# Substitutions in an antibody Fv directed at the sulfurtransferase TusA

The site on TusA, a sulfurtransferase from Alphaproteobacteria, posed a problem of mixed chemistry. One helix carried hydrophobic side chains beside arginines, the loop before it exposed backbone groups, and a second helix added acidic, aromatic and hydroxyl-bearing residues. An antibody had to cover the nonpolar surface while finding partners for the polar groups it took out of water.

All structures and binding outcomes described here were computed predictions, and none was measured in an experiment.

Target sequence: MKDSVENYEIILDTSGTECPIPVLKARRLTSTLKDGTIVKIIATDPLAEADFQHYCSQSNYEYLSCHKQNGKIIIRYKFKNI

Starting Fv: VH: QVQLQESGPGLVKPSETLSLTCTVSGFSVSKGEWHWVRQAPGKGLEWLGVIFNGTMAYYNTPFTSRLTISVDTSKNQFSLKLSSVTAADTAVYYCARLTDSKEIHWGQGTLVTVSS VL: EIVLTQSPDFQSVTPKEKVTITCRASQSVESDLHWYQQKPDQSPKLLIKHASTLQSGIPSRFSGSGSGTDFTLTINSLEAEDAATYYCQQDYNLPITFGQGTKLEIK

Here is the predicted structure of the unmutated complex.
Amino acid sequence: MKDSVENYEIILDTSGTECPIPVLKARRLTSTLKDGTIVKIIATDPLAEADFQHYCSQSNYEYLSCHKQNGKIIIRYKFKNI
Amino acid sequence: QVQLQESGPGLVKPSETLSLTCTVSGFSVSKGEWHWVRQAPGKGLEWLGVIFNGTMAYYNTPFTSRLTISVDTSKNQFSLKLSSVTAADTAVYYCARLTDSKEIHWGQGTLVTVSS
Amino acid sequence: EIVLTQSPDFQSVTPKEKVTITCRASQSVESDLHWYQQKPDQSPKLLIKHASTLQSGIPSRFSGSGSGTDFTLTINSLEAEDAATYYCQQDYNLPITFGQGTKLEIK
């Protein structure tokens, strides 16, 4: 049985901004996030995929996926409060 | 409370490297968003760059070839190095923290004069 | 780069009067525009964040409004201590940029 709190997802729309603003916006949210929160990033900068891979690697977050949807870049990762 | 204090030489010769350190107390330098801003005498404010998450640095375009911002976690400091300085680099240099709630905490500023 | 243009550059004002300073961005910054006060030989001090949110500890005579490209800082009843230079600043995109400043003096 899955606990819905453990799969809590937050959406951050960074459309129209350029690297590294999407990551800065994501980082500024961390003080409000619970451990295990899934962060879904909506981005338009093609560099956002690489930027978030690096951010997750440096922060020890679990990078989950990146795909295009409706002409935007959708990135998901799991926040870890360590 | 979080406090920031700039330190470094007040006089730097042309063509040399300007080096400043910001000592942070009350917050871990590895977890914050740390900025350098300068203000030439009688002029406005100019953003130089940011370092965040301990290692991710981004620089204002005119400075990308001359500017390095880095973190020393053991001393809880972040630093600025600006190479090949000229008189145009004479300014008050501020270190600053931008909090997650978009509040900015400034250091007191330190004047650096570039002169022979 | 997003250019912020303030108006006026300088204003001499009488205490208790209303002061309005404008900031125009060269492209939309949504609400990512902030206002600072700077007195001589001091660090800048944040007054208003996100166009209209009053910073803790700032007197209620200060207010901000606007979104997109056109923003206004208002001082509703000027006090002598408000003589300073005021800057707008955006962090919608990098580089972070500041307006050229508006100097207020007391008559």

Numbering is sequential along each chain and follows no antibody scheme. Antibody residues are marked VH or VL, and residues without a chain label belong to TusA. Each step changed the parent sequence, meaning the best design up to that point.

## Step 1: VH F52V

With F52V in CDR-H2, the Fv was predicted to bind worse. VH Phe52 had rested against Pro20, Val23, Leu24 and Arg27, spanning the hydrophobic face of the first helix. The variant could not be placed reliably on TusA, so its contacts were unknown, but valine was probably too short to cover that surface. Phenylalanine was kept.

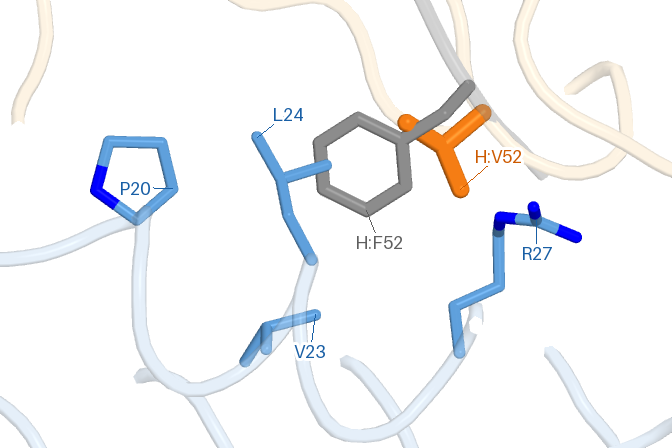
VH F52V, with the old side chain in gray, the new one in orange, and target residues Pro20, Val23, Leu24 and Arg27 in blue. Dashes in these pictures mark polar contacts in a single prediction; the text follows the consensus of the predictions, so the two can differ.

## Step 2: VH F52I

The F52I variant was also predicted to bind worse and was set aside. Isoleucine offered more carbon than valine, yet again no trustworthy complex emerged. Together, the two results suggested that hydrophobicity alone was insufficient, and that the patch from Pro20 to Arg27 suited the reach and flat face of a ring.

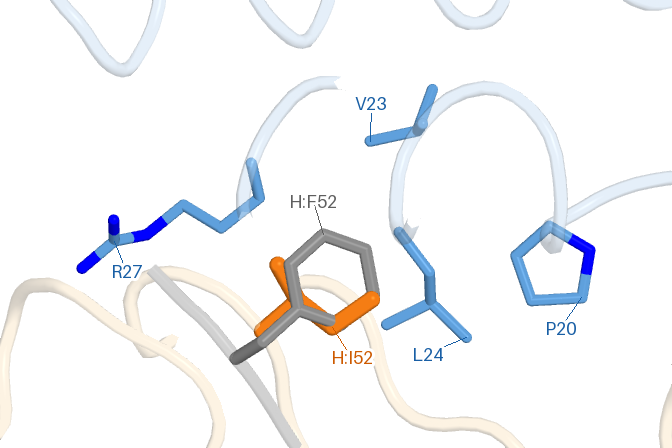
VH F52I beside target residues Pro20, Val23, Leu24 and Arg27.

## Step 3: VL L94S

L94S in CDR-L3 gave a design predicted to bind better, which became the parent sequence. VL Leu94 had leaned on Pro20 and Ile21, whereas serine only brushed the stretch from Glu18 to Ile21. The gains appeared nearby: VL Asp91 formed a salt bridge with Arg28, and VL Asn93 added a hydrogen bond to the Gly16 backbone. Removing bulk may have let the CDR settle into a position that suited its polar groups.

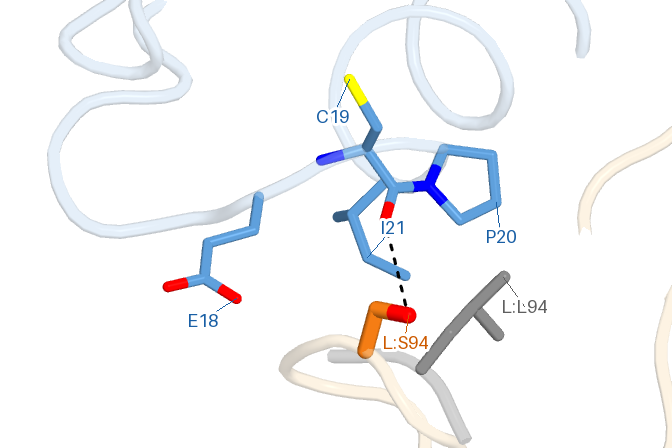
VL L94S with target residues Glu18, Cys19, Pro20 and Ile21.

## Step 4: VH T99P

Predicted binding was essentially unchanged by T99P in CDR-H3, so the parent sequence stood. Both threonine and proline merely grazed Arg28. Proline restricts the backbone and removes an amide hydrogen, and the loop apparently tolerated both changes without profiting from them.

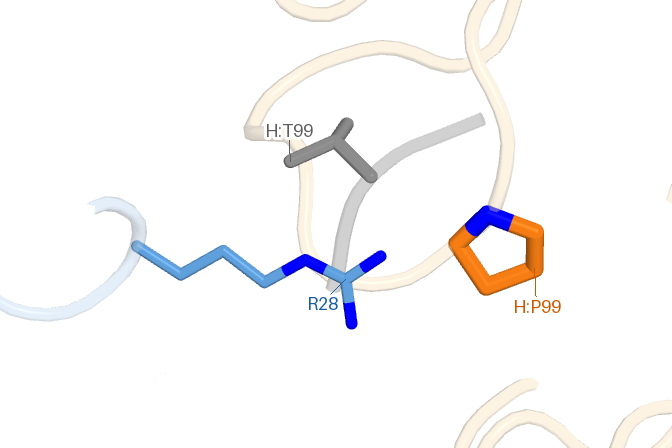
VH T99P next to target residue Arg28.

## Step 5: VH T99Q

The T99Q variant was predicted to bind about as well as the parent sequence and was not adopted. Glutamine reached toward Arg27 as well as Arg28, but touched each only lightly. Its neighbor VH Asp100 stopped packing against Arg28, at no evident net cost.

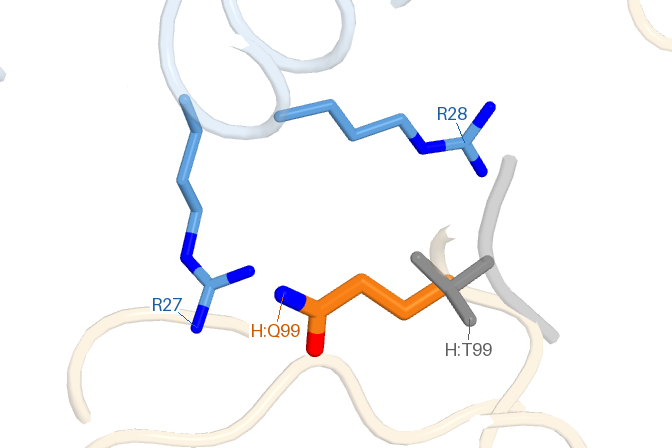
VH T99Q near target residues Arg27 and Arg28.

## Step 6: VH Y58H

Carrying Y58H in CDR-H2, the antibody was predicted to bind worse. VH Tyr58 had laid its ring against Cys19 and Pro20 while hydrogen bonding to Asp51. Histidine preserved the packing but lost the bond, plausibly because it could not reach as far as the phenolic hydroxyl. VH Asp100 also lost its packing against Arg28. Tyrosine stayed.

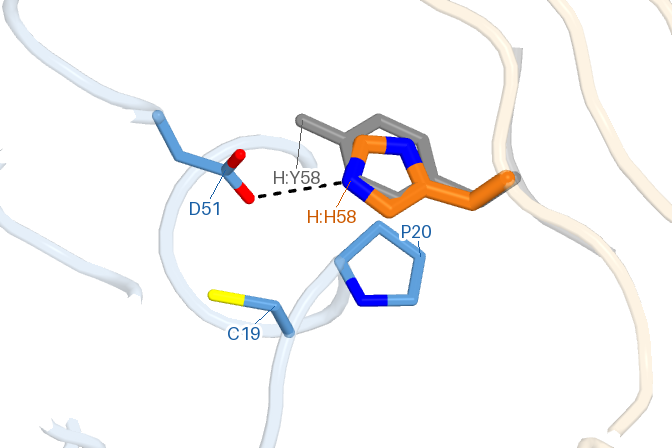
VH Y58H with target residues Cys19, Pro20 and Asp51.

## Step 7: VL N93F

The CDR-L3 substitution N93F worsened predicted binding and was dropped. VL Asn93 had hydrogen bonded to the backbone of Gly16 and Glu18 while lying against Thr17. Phenylalanine retained the Thr17 contact, but its ring had no polar group to replace the amide. New packing between VL Tyr92 and Lys25 apparently did not make up for the lost bonds.

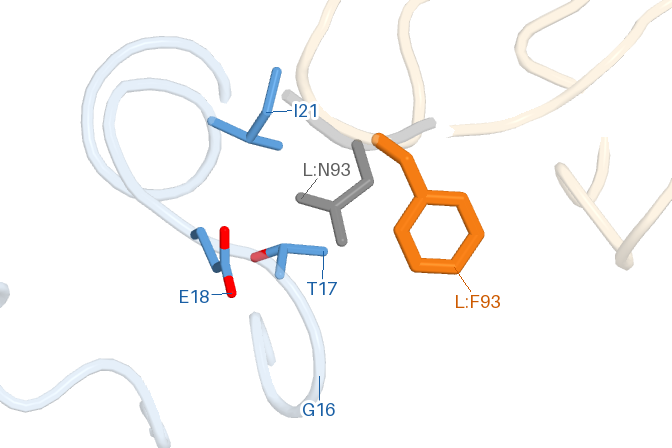
VL N93F beside target residues Gly16, Thr17, Glu18 and Ile21.

## Step 8: VH Y58M

The Y58M design was predicted to bind worse, leaving the parent sequence unchanged. Like histidine, methionine still covered Cys19 and Pro20 but made no hydrogen bond to Asp51. That two such different side chains fell short suggested that contact with this loop was only part of what tyrosine supplied.

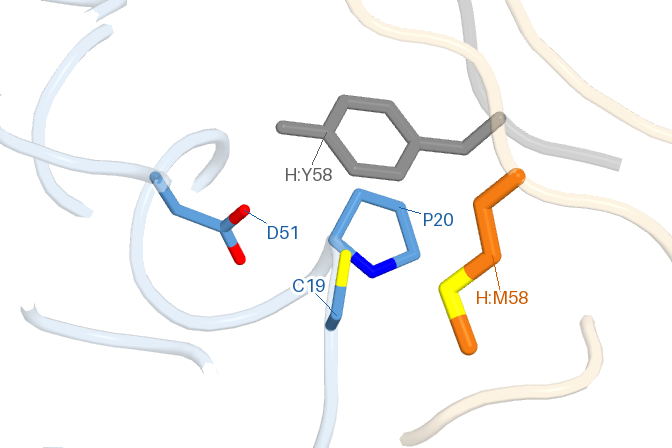
VH Y58M and target residues Cys19, Pro20 and Asp51.

## Step 9: VH T99W

T99W made no appreciable difference to predicted binding. Where VH Thr99 had only skimmed Arg28, the much larger indole reached Leu24 and Lys25 and packed against them. The contacts did not explain why this added packing brought no benefit, and threonine was retained.

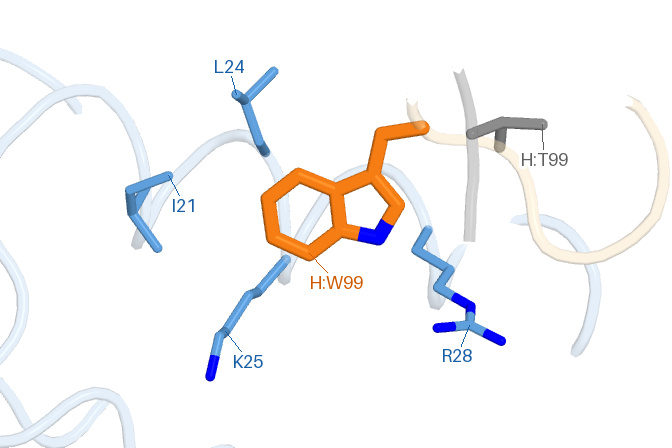
VH T99W among target residues Ile21, Leu24, Lys25 and Arg28.

## Step 10: VH L98V

After L98V in CDR-H3, the Fv was predicted to bind better, and the substitution was carried forward. Neither leucine nor valine made more than glancing contact with Arg28. However, VH Asp100 regained a salt bridge with Arg27, seen in the starting design, and hydrogen bonded to both the side chain and backbone of Ser31. The effect was probably indirect, with the shorter, beta-branched residue adjusting how the loop presented its aspartate.

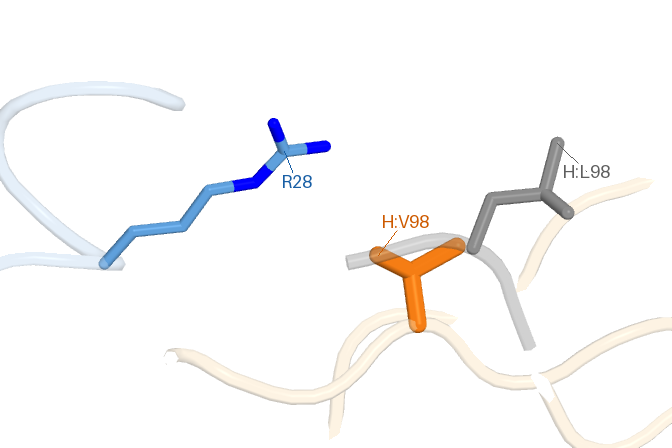
VH L98V near target residue Arg28.

## Step 11: VH V50Y

The CDR-H2 variant V50Y was predicted to bind far worse and was discarded. VH Val50 had sat just within reach of Pro20 and Leu24. With tyrosine there, no dependable binding geometry was obtained. One reasonable inference was that the space beside valine could not take a phenol ring without disturbing the target or neighboring antibody residues.

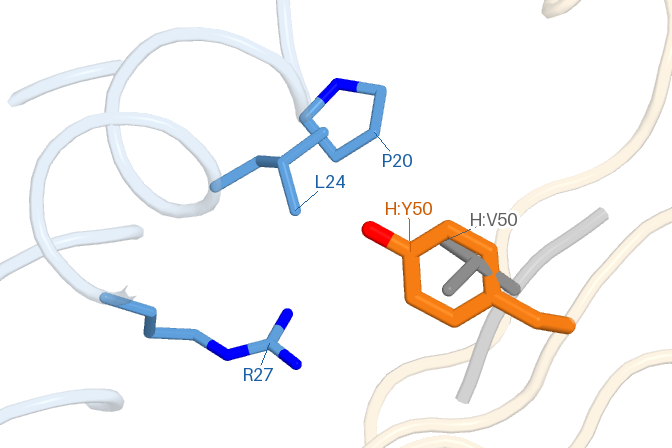
VH V50Y with target residues Pro20, Leu24 and Arg27.

## Step 12: VL S94T

With S94T, the design was predicted to bind much as before, so serine remained. In the current parent sequence, VL Ser94 hydrogen bonded to the Cys19 backbone. Threonine exchanged that bond for packing against Glu18, Cys19 and Pro20, and the trade seemed roughly even.

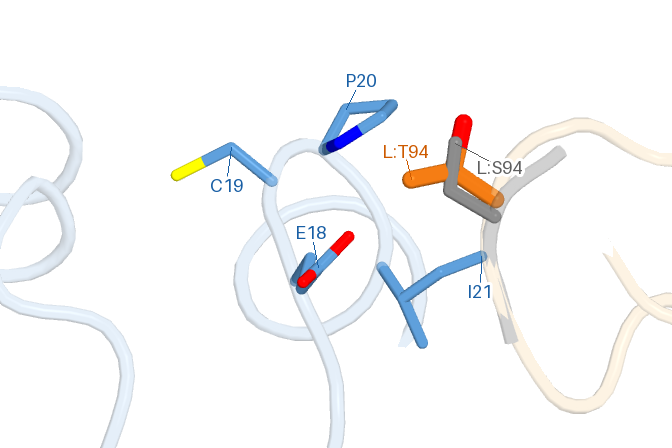
VL S94T alongside target residues Glu18, Cys19, Pro20 and Ile21.

## Step 13: VL N93R

N93R produced an Fv predicted to bind worse, and it was not kept. Arginine held the hydrogen bond to the Gly16 backbone, lay against Glu18 and formed a salt bridge with it, while VL Tyr92 gained contact with Gly16. Gone were the asparagine's bond to the Glu18 backbone and its packing against Thr17. An ion pair made by a long, flexible side chain was perhaps worth less than that close fit.

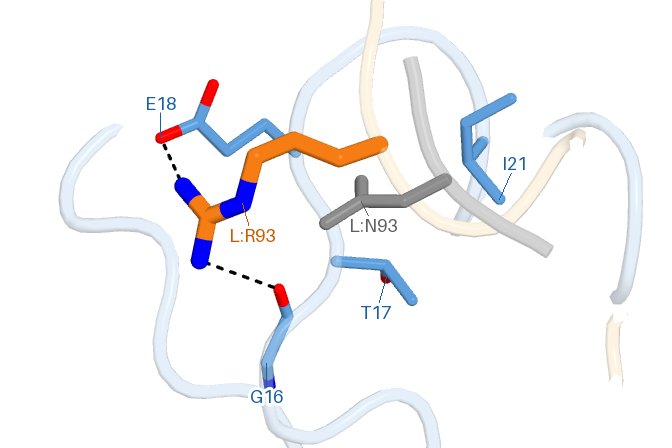
VL N93R with target residues Gly16, Thr17, Glu18 and Ile21.

## Step 14: VL N93S

Predicted binding also fell with N93S, and asparagine stayed. Serine made only faint contact with Gly16, Thr17, Glu18 and Ile21, and the backbone hydrogen bonds disappeared. Although polar, it was presumably too short to bridge the loop as the amide had.

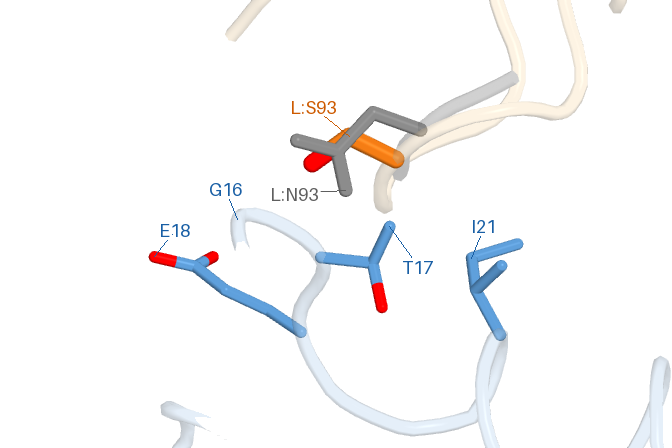
VL N93S near target residues Gly16, Thr17, Glu18 and Ile21.

## Step 15: VL N93F

Made this time in a parent sequence containing VH Val98, the N93F variant was again predicted to bind worse and was rejected. The ring scarcely met Gly16 and Ile21, keeping neither the backbone bonds nor the Thr17 packing. Every replacement at this position had lost the bond to the Glu18 backbone, making that a likely contributor.

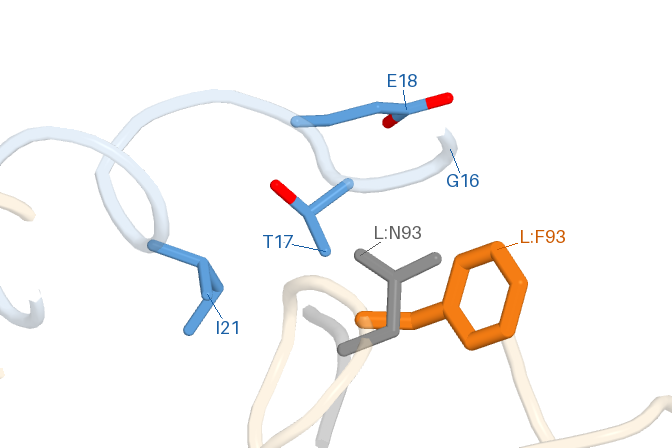
VL N93F and target residues Gly16, Thr17, Glu18 and Ile21.

## Step 16: VH Y58E

With Y58E, the antibody was predicted to bind far worse, so tyrosine was retained. Both side chains lay against Cys19 and Pro20. The model of this parent sequence lacked the tyrosine's hydrogen bond to Asp51, so losing that bond could not readily explain the result. More plausibly, a carboxylate was unwelcome against a nonpolar loop and near Asp51.

The surrounding contacts shifted too. VH Asn53 lost its bond to Ser59, VH Met56 moved from Tyr55 to Asp51, VH Thr55 gained a bond to His54, and VH Asp100 packed against Arg27 instead of Arg28.

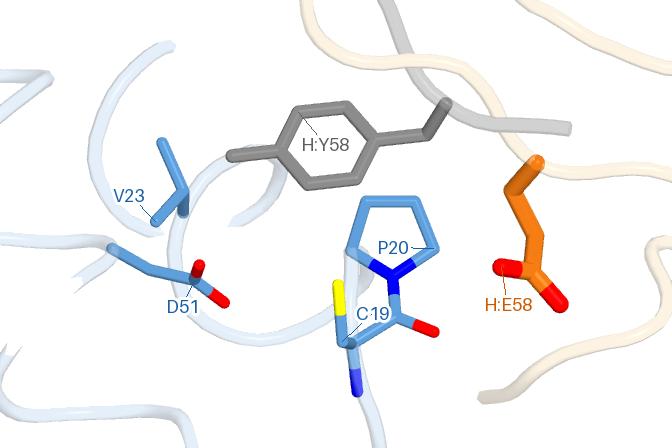
VH Y58E with target residues Cys19, Pro20, Val23 and Asp51.

## Step 17: VH N53R

The CDR-H2 variant N53R was predicted to bind far better and became the parent sequence. VH Asn53 had hydrogen bonded to Ser59. Arginine kept that partner, added hydrogen bonds to Thr30, Tyr55 and Tyr61, and packed along Tyr55 and Ser59. Its length and donor-rich guanidinium group probably let it gather acceptors on and around both helices that asparagine could not reach, even without forming a salt bridge.

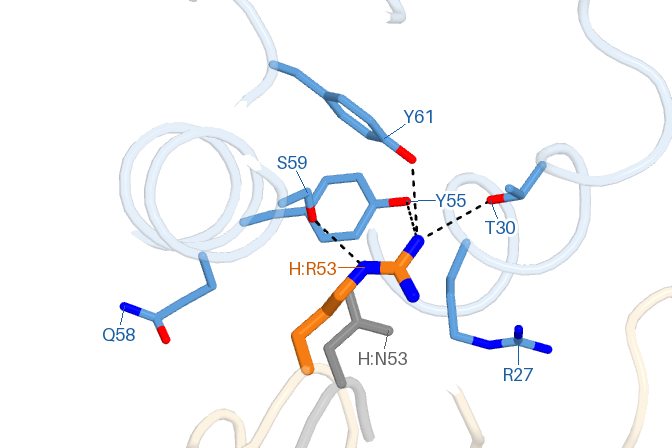
VH N53R among target residues Arg27, Thr30, Tyr55, Gln58, Ser59 and Tyr61.

## The design with VL L94S, VH L98V and VH N53R

The best design combined these three substitutions. It was predicted to bind far better than the starting Fv, and its interface was modelled with confidence.

Final Fv: VH: QVQLQESGPGLVKPSETLSLTCTVSGFSVSKGEWHWVRQAPGKGLEWLGVIFRGTMAYYNTPFTSRLTISVDTSKNQFSLKLSSVTAADTAVYYCARVTDSKEIHWGQGTLVTVSS VL: EIVLTQSPDFQSVTPKEKVTITCRASQSVESDLHWYQQKPDQSPKLLIKHASTLQSGIPSRFSGSGSGTDFTLTINSLEAEDAATYYCQQDYNSPITFGQGTKLEIK

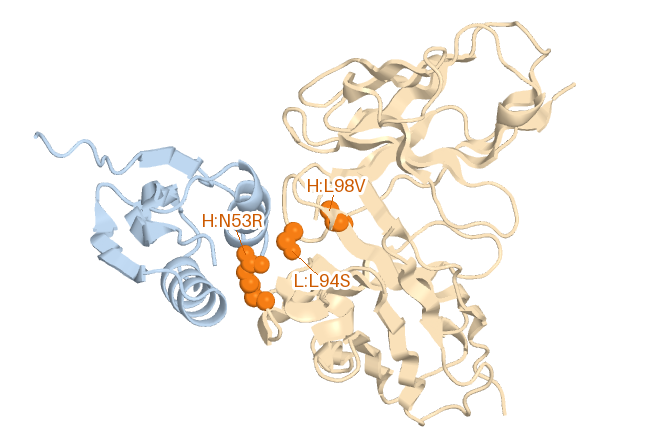
The whole final complex, with TusA in pale blue, the Fv in pale orange, and the side chains changed by VL L94S, VH L98V and VH N53R as orange spheres.

## What the predictions favored at this site

In CDR-H2, the predictions favored aromatic side chains over the nonpolar patch: VH Phe52 against Val23, Leu24, Arg27 and Tyr55, and VH Tyr58 against Cys19 and Pro20 with its hydroxyl available to Asp51. Beside them they favored a long hydrogen bond donor, VH Arg53, reaching Thr30, Tyr55, Ser59 and Tyr61. Along the exposed backbone from Gly16 to Cys19, compact polar residues did best, with asparagine at VL 93 and serine or threonine at VL 94.

Acidic residues met the target's arginines in the final model, with VH Glu33 pairing with Arg27 and Arg28, VH Asp100 with Arg27, and VL Asp91 with Arg28. These positions were never varied, so their importance was inferred from contacts alone. Valine was preferred to leucine at VH 98, probably for positioning VH Asp100, while VH 99 was indifferent to the residues tried.

The changes to avoid, by these predictions, were branched aliphatic residues at VH 52, replacement of the amide at VL 93, a side chain as large as leucine at VL 94, and loss of tyrosine at VH 58. The heaviest predicted penalties came from a bulky ring at VH 50 and a negative charge at VH 58.